**Editing a Minibinder Against a Bacterial tRNA Methyltransferase**

The target is a putative tRNA (cytidine(34)-2'-O)-methyltransferase from Bacteria, and the sequence shown may be one domain of it.

Target sequence: MGANLSLMQKPLFKIVLNAPEIPGNTGSIGRTCAALNLELILIHPLGFDISEKAVRRAGLDYWDSIKISEYRDFDHFLESEKPKEEELFFFTKSAEETIFETTITEGSYLIFGSESVGLPKDLLAKFSNRQVCFPILNKEIRSLNLASIATSAAFEGIRQLKGY

The binder is a 77-residue minibinder, and this is the first template: QLSKAERLYILYEMLDDAEDAMLDYVEQLEENGNNDEEIKKKFLDAHKEYLEILQAIAKVLGGDDSPDFFAFFFFFN

Structure prediction before any mutation:
């Protein structure tokens, strides 16, 4: 008889969305986090109300099992989580190092920006040595879907930490 | 002949299928203590397929006539 008890194991790492704008993307990423036992961190402002059907609909059966933390801004996140600098990975398409060239460690924070503008430039400048990209061969692309990029990064983190 | 929007829709459906496959293999590996080399290979193949589909999506979106943002938004929101 399957013990489907959701006693949470310690999350392997965490997905951080800074100012996400589209509820479907956040819900989809949350579903991935629940399935992979990752924590989802949301940094305000959000472009949607977190209580809404749109977020829950995208999370489907997993929504109640997602470990979610919310912070009012990036400074509040840093003050609360107190991450080591080497645990922070800021995803931006302009970075030279790809996620496949970096080492994801247990307890890391994979940090993504908003759908429309990405991460703030002054934030990226403060952490210039912690930027990574997801390699996309066509550099003329304006954007890929946030949920797709974050999902790919999550599975790469799983691959590295589980030894696949 | 498929429109750009129809091609994106199909590619996103394929992306969902690859994600589901990766999740299934992760679950199987967890049950086997992460020691089944055949299932590890299947996971790596599904992960590679996911990445290839993402690159295909990027190619459809790229170029001088980048996809109509509203058509993309309409189909994927």
């Amino acid at each position: 008889m399957g013990a489907n008890l959701s006693l949470m194991q310690k999350p392997l790492f965490k997905i951080v969305l800074n100012a996400p704008e589209i509820p479907g993307n956040t819900g989809s990423i949350g579903r991935t986090c629940a399935a992979l036992n990752l924590e989802l961190i949301l940094i305000h402002p959000l472009g949607f109300d977190i209580s809404e059907k749109a977020v829950r609909r995208a999370g489907l059966d997993y929504w109640d099992s997602i470990k979610i933390s919310e912070y009012r801004d990036f400074d509040h996140f840093l003050e609360s989580e107190k991450p080591k600098e080497e645990e922070l990975f800021f995803f931006t398409k302009s970075a030279e190092e790809t996620i496949f060239e970096t080492t994801i460690t247990e307890g890391s924070y994979l940090i993504f920006g908003s759908e429309s503008v990405g991460l703030p430039k002054d934030l990226l400048a403060k952490f210039s040595n912690r930027q990574v990209c997801f390699p996309i061969l066509n550099k003329e692309i304006r954007s890929l879907n946030l949920a797709s990029i974050a999902t790919s990064a999550a599975f790469e983190g799983i691959r590295q930490l589980k030894g696949y | 002949q498929l429109s750009k929007a129809e091609r994106l829709y199909i590619l996103y459906e394929m992306l969902d299928d690859a994600e589901d496959a990766m999740l299934d293999y992760v679950e199987q590996l967890e049950e086997n203590g992460n020691n089944d080399e055949e299932i590890k290979k299947k996971f790596l193949d599904a992960h590679k397929e996911y990445l290839e589909i993402l690159q295909a999506i990027a190619k459809v979106l790229g170029g001088d006539d980048s996809p109509d943002f509203f058509a993309f938004f309409f189909f994927f929101n």

All structures and binding outcomes here are computational estimates taken from predicted interfaces; nothing has been measured in a lab.

What happens when two acidic residues on the binder's helix 1 are edited together, E19D and E30K? This double mutant is predicted to weaken binding greatly, and the template stays as it is. In the template, E19 forms a salt bridge with the target's R31, hydrogen-bonds to T32 and packs against T151, while E30 pairs with the target's K162. The mutant yields no pose reliable enough to read new contacts from. A likely factor is that K30 brings a positive charge toward K162, though the shorter D19 may contribute too.

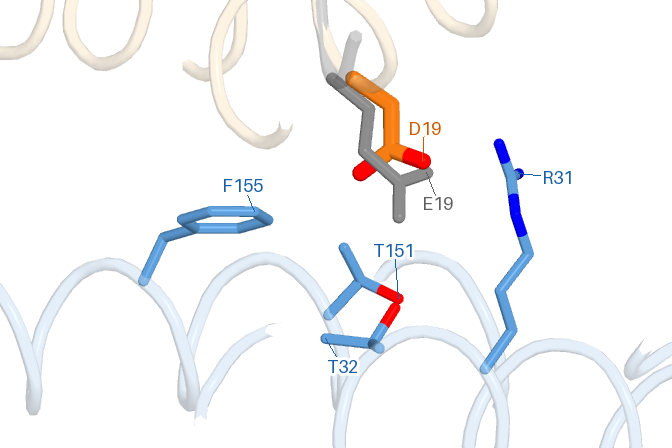
Close-up of E19D near the target's R31, T32, T151 and F155, with the old side chain in gray, the new one in orange and the target's residues in blue. Here and below, any dashes link polar atoms that lie close in one sampled model; the text counts only contacts that most of the models share.

How does helix 2 of the binder take L44F together with L54K? The pair is expected to hurt binding badly, so neither edit is kept. L44 lies against the target's R159 and Y164, and L54 against F134. No dependable pose comes out of the model, so the new contacts are unknown. Lysine's charge is probably a poor match for the greasy surroundings of L54, but the two edits can't be separated here.

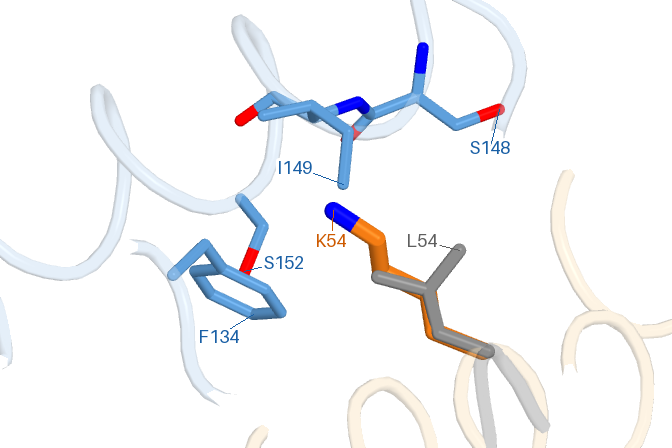
Close-up of L54K, laid onto the earlier design's pose, with the target's F134, S148, I149 and S152.

Can a smaller side chain do the work of F43, also on helix 2? The edit is F43V, and it is predicted to be very harmful, leaving the template unchanged. F43 packs against three target residues, F155, R159 and Y164. Valine is much smaller and has no aromatic ring, so it probably can't cover the same surface. The predicted pose is too uncertain to show what it touches instead.

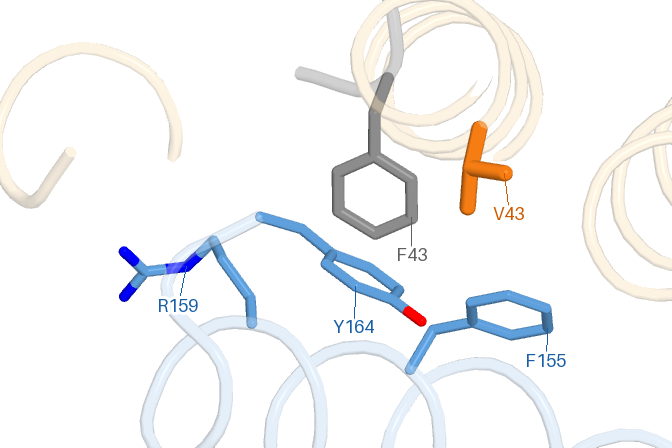
Close-up of F43V beside the target's F155, R159 and Y164.

What do L15V on helix 1 and G62L near the end of helix 2 do as a pair? This mutant is expected to reduce affinity, and the template carries on without it. Neither original residue does much: L15 only grazes the target's S148, and G62 has slight contact with N138 and I141. The contacts therefore don't explain the loss, and the mutant's own pose is not trustworthy enough to help.

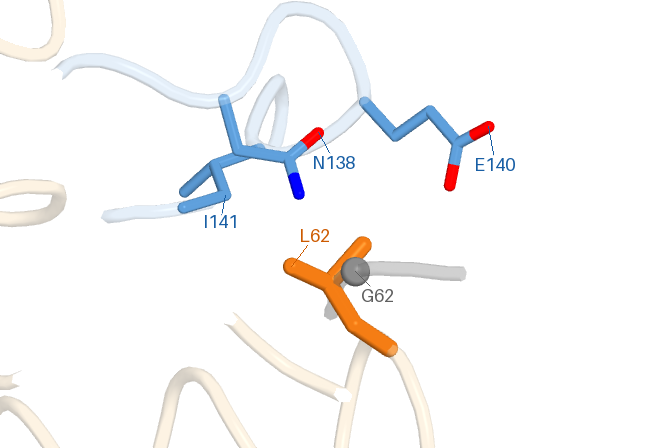
Close-up of G62L near the target's N138, E140 and I141.

What if position 43 becomes histidine while a helix 1 tyrosine loses its hydroxyl, as F43H with Y12F? Binding is predicted to weaken greatly, and both edits are dropped. Y12 has no steady contact with the target, whereas F43 packs on F155, R159 and Y164. Histidine keeps a ring, but a smaller and more polar one, which may suit this patch less well. The model offers no firm pose to confirm that.

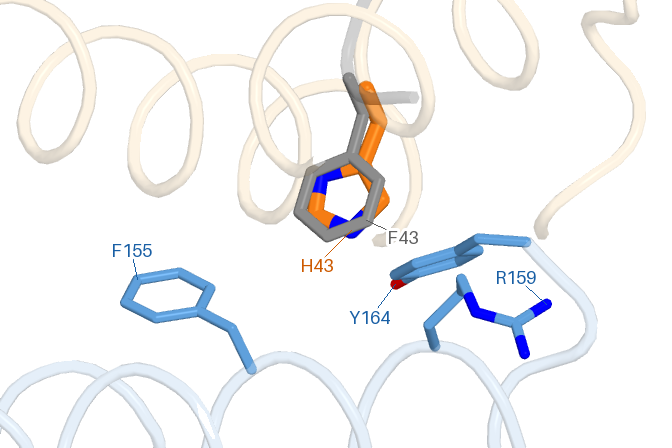
Close-up of F43H beside the target's F155, R159 and Y164.

Would an aromatic side chain suit position 54 on helix 2? The mutant L54Y is predicted to be harmful, so leucine remains in the template. L54 packs against the target's F134. Tyrosine is bulkier and more rigid and carries a polar hydroxyl, so it may not fit the space leucine occupies. With no settled pose for the mutant, that remains a guess.

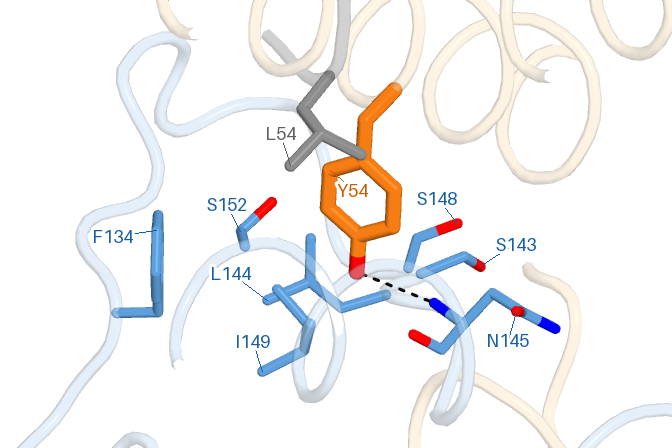
Close-up of L54Y among the target's F134, S143, L144, N145, S148, I149 and S152.

How much does F69, on the binder's helix 3, matter to the complex? Swapping it for a polar residue, F69Q, is predicted to be harmless: binding stays about the same, and the template is kept. Neither the phenylalanine nor the glutamine holds a steady contact with the target. The pose does shift, but a residue that isn't part of the interface would be expected to have little direct effect.

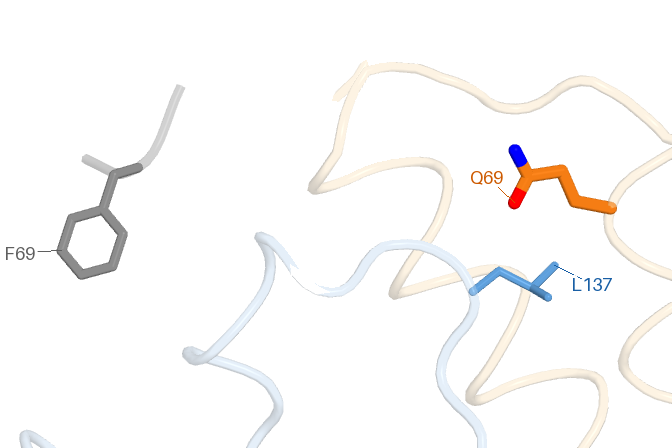
Close-up of F69Q near the target's L137, with the old binder laid onto the new pose.

Is there room for a larger side chain at A58, on helix 2? The edit A58I is expected to hurt, and alanine stays. A58 packs on the target's I141. The isoleucine packs on I136 and L144 instead, so it does find greasy partners, but the pose shifts and the binder's K40 loses its packing on the target's Y164. The added bulk may be pushing the helix out of a better position.

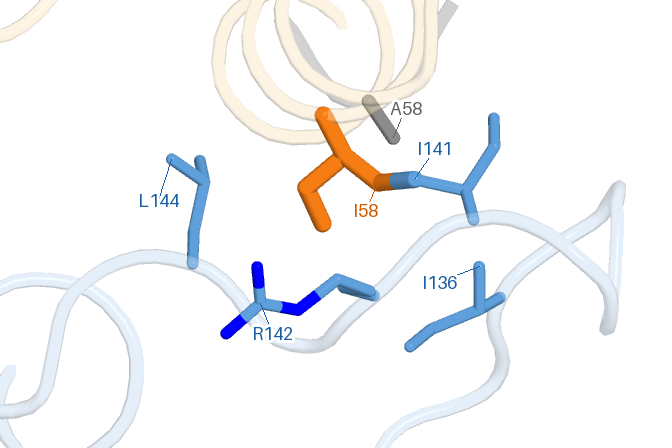
Close-up of A58I near the target's I136, I141, R142 and L144.

Can two neighbors on helix 1 trade shapes, with M22V and L23M made together? The double mutant is predicted to weaken binding, and neither edit goes forward. V22 still packs on the target's F155, as M22 does. M23 keeps A35 and F155 and adds T32, but gives up L36. Elsewhere, the binder's Y50 gains F155, while E19 loses its hydrogen bond to T32 and F43 loses F155. The shifted pose may cost more than it gains, though which edit is responsible is unclear.

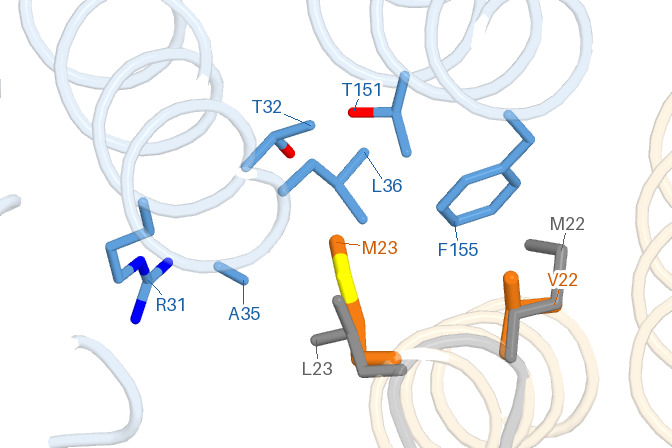
Close-up of L23M and M22V with the target's R31, T32, A35, L36, T151 and F155.

What becomes of the target's Y164 patch when F43N and L44V are combined? Affinity is expected to fall, and the template is unchanged. F43 and L44 both pack on R159 and Y164, with F43 also reaching F155. After the edits, N43 only brushes Y164, and V44 touches R159 and Y164 lightly. The binder's N34 also loses its hydrogen bond to Y164. H47 gains one to S152 and L54 packs on S148, but those gains don't appear to make up for the smaller contact area.

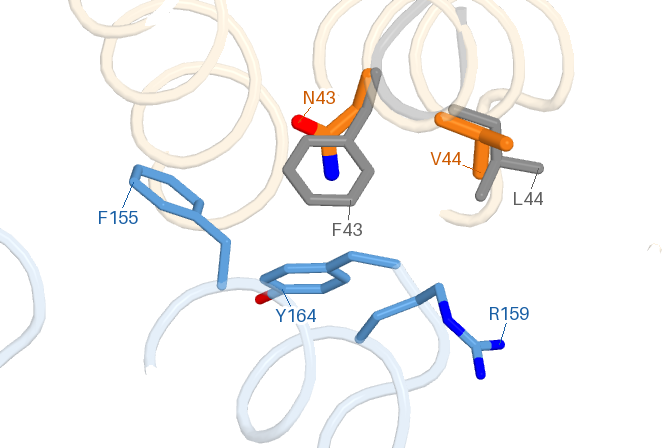
Close-up of F43N and L44V with the target's F155, R159 and Y164.

Does position 19 on helix 1 need its charge? In E19L the acid becomes a greasy side chain, and the mutant is predicted to be harmful, so E19 stays. The edit gives up the salt bridge to the target's R31 and the hydrogen bond to T32. Leucine perhaps doesn't repay those losses at this spot, but its pose is too unsure to show what it offers in return.

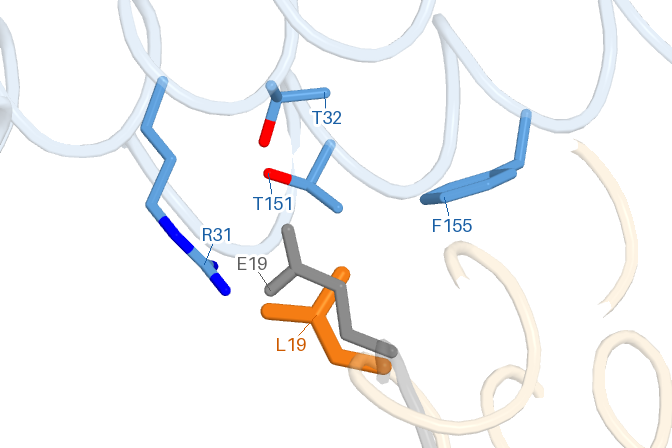
Close-up of E19L near the target's R31, T32, T151 and F155.

Is greasy bulk alone enough at position 43? F43L tests that, and it is expected to reduce affinity, so the phenylalanine is kept. Leucine is nonpolar and fairly large, but it lacks the flat ring that F43 lays against the target's F155, R159 and Y164. That ring probably matters, although no reliable pose shows how leucine sits.

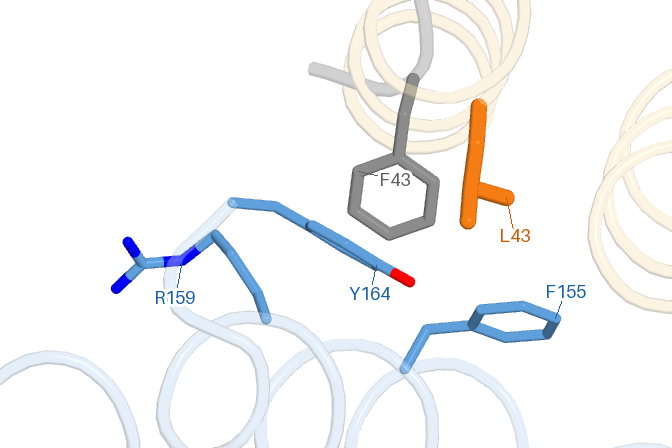
Close-up of F43L beside the target's F155, R159 and Y164.

How does the binder respond to L15D on helix 1 and L51P on helix 2? Together they are predicted to weaken binding greatly, and the template keeps both leucines. L15 has only marginal contact with the target's S148, but L51 packs on F100 and F134. Proline tends to disrupt helices, so L51P is a plausible culprit, though the trial doesn't isolate it and the mutant has no dependable pose.

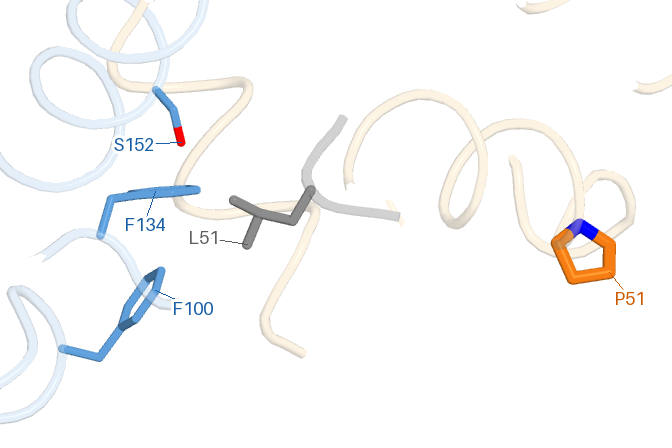
Close-up of L51P, laid onto the earlier design's pose, with the target's F100, F134 and S152.

What do M22A on helix 1 and Q55H on helix 2 do together? This mutant is predicted to bind less well, and neither edit is retained. M22 packs on the target's F155, while Q55 hydrogen-bonds to the backbone of P135 and L137. Alanine leaves little side chain to cover F155, which may account for some of the loss. The share due to H55 can't be told, because the modelled pose is unreliable.

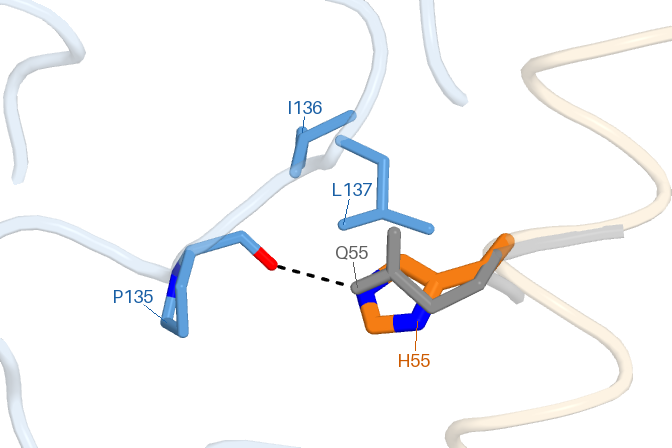
Close-up of Q55H near the target's P135, I136 and L137.

What if E19 becomes aromatic while G62 gains an acid, as E19F with G62E? Binding is predicted to strengthen greatly, and both edits join the template. E19's salt bridge and hydrogen bond are gone, but F19 packs on the target's R31, T32, T151 and F155, and the binder's D16 now pairs with R31. E62 packs on I141 and R142 and hydrogen-bonds to the backbone of R142 and S143, where G62 made only slight contact. The pose shifts too: V26 gains I158, and N34 trades its bond to Y164 for one to the backbone of K162, while L23 loses L36 and L44 loses Y164. The broad ring at 19 probably helps, but the credit is shared.

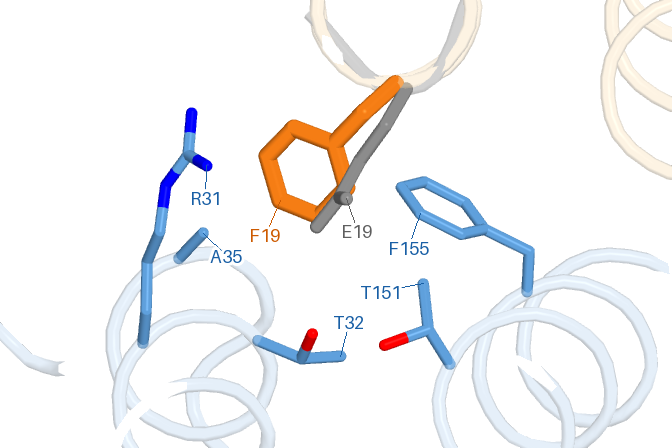
Close-up of E19F with the target's R31, T32, A35, T151 and F155.

Can the new template tolerate Y50N and E62D, both on helix 2? The pair is predicted to be very harmful, so Y50 and E62 stay. Y50 packs on the target's S148, T151 and S152, and E62 holds the contacts it has just gained at I141, R142 and S143. Asparagine is far smaller than tyrosine, and aspartate is shorter than glutamate, so both may fall short. There is no trustworthy pose to divide the blame.

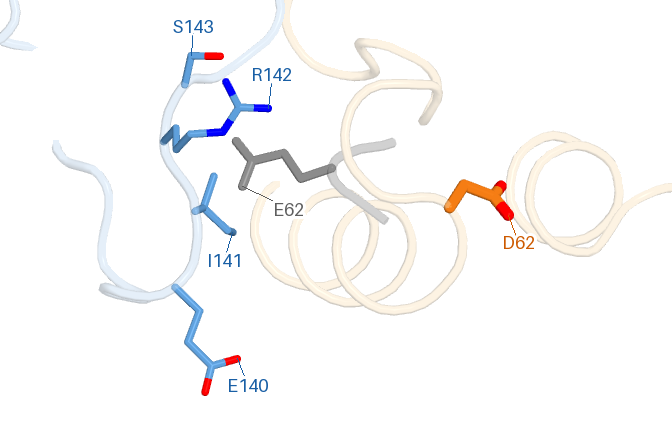
Close-up of E62D, laid onto the earlier design's pose, with the target's E140, I141, R142 and S143.

How does Q55H behave as a single edit on this template? It is predicted to be helpful, and H55 is carried forward. Q55 packs on the target's L137 and I141 and hydrogen-bonds to the backbone of L137 and N138. H55 keeps the bond to L137's backbone and packs on I136, L137 and L144. An aromatic ring that can also hydrogen-bond seems to suit this mixed surface. The earlier loss with M22A therefore may owe more to M22A, although the template was different then.

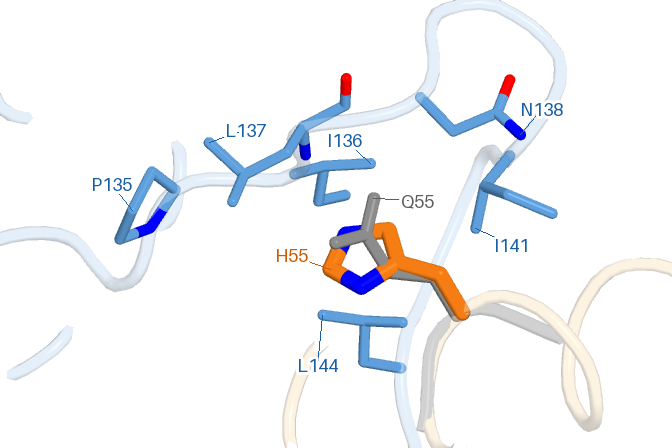
Close-up of Q55H with the target's P135, I136, L137, N138, I141 and L144.

What do two more nonpolar side chains on helix 2 do, with L54M and K59L made together? The double mutant is expected to enhance affinity, and both edits enter the template. L54 packs on the target's L144 and S148; M54 keeps those and adds F134 and I149. K59 gives up its salt bridge with E140, while L59 packs on N138 and I141. Methionine's long, flexible chain may explain its wider reach, but the trial doesn't show how much each edit contributes.

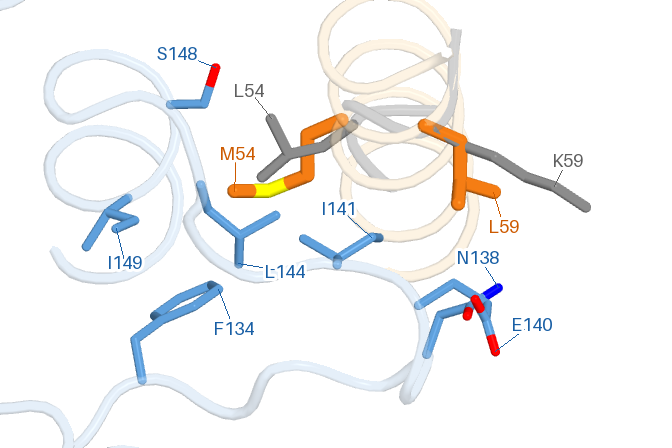
Close-up of L54M and K59L with the target's F134, N138, E140, I141, L144, S148 and I149.

That mutant is the best design overall, predicted to bind far better than the starting one. It carries E19F, L54M, Q55H, K59L and G62E: QLSKAERLYILYEMLDDAFDAMLDYVEQLEENGNNDEEIKKKFLDAHKEYLEIMHAIALVLEGDDSPDFFAFFFFFN

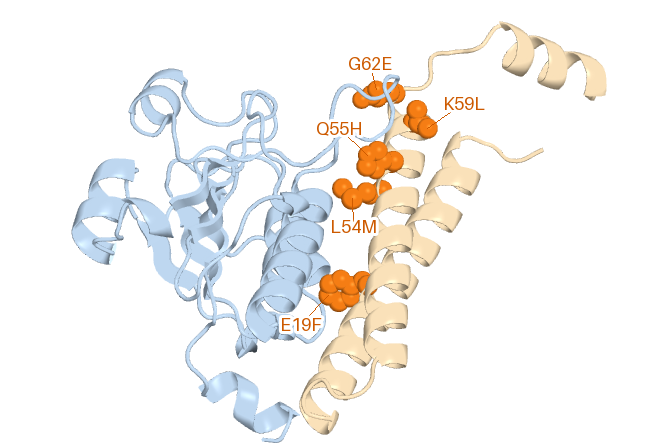
The whole final complex, with the target in pale blue, the binder in pale orange and the side chains that differ from the start as orange spheres.

So what does this target want from a binder? The predictions favor two helices that cover a largely greasy surface, with polar contacts at its edges. The clearest lesson is at position 43, which faces the target's F155, R159 and Y164: it favors phenylalanine. Valine and leucine each lose out alone, and histidine and asparagine do so in company with other edits.

Position 19 also seems to favor a broad aromatic ring, against R31, T32, T151 and F155. Leucine fares worse there, and phenylalanine does well, though only alongside G62E. Acids nearby still have a role: in the final model, D16 and D20 pair with R31, and E30 pairs with K162. Reversing the charge at 30 looks unwise, though it was tried only together with E19D.

Along helix 2, position 54 favors a flexible, nonpolar side chain near F134, L144, S148 and I149. Tyrosine is predicted to hurt there, and lysine did badly as part of a pair. Position 55 favors histidine, which packs on the loop around I136 and L137 while bonding to its backbone. Position 58 is better left small, beside I141. Leucine at 59 and glutamate at 62 look promising near I141 and R142, but neither was tested alone.

The predictions also advise against trimming M22, which covers F155, or Y50, which covers S148, T151 and S152, and against putting proline at 51. Each of those warnings comes from paired edits, so each is worth testing singly.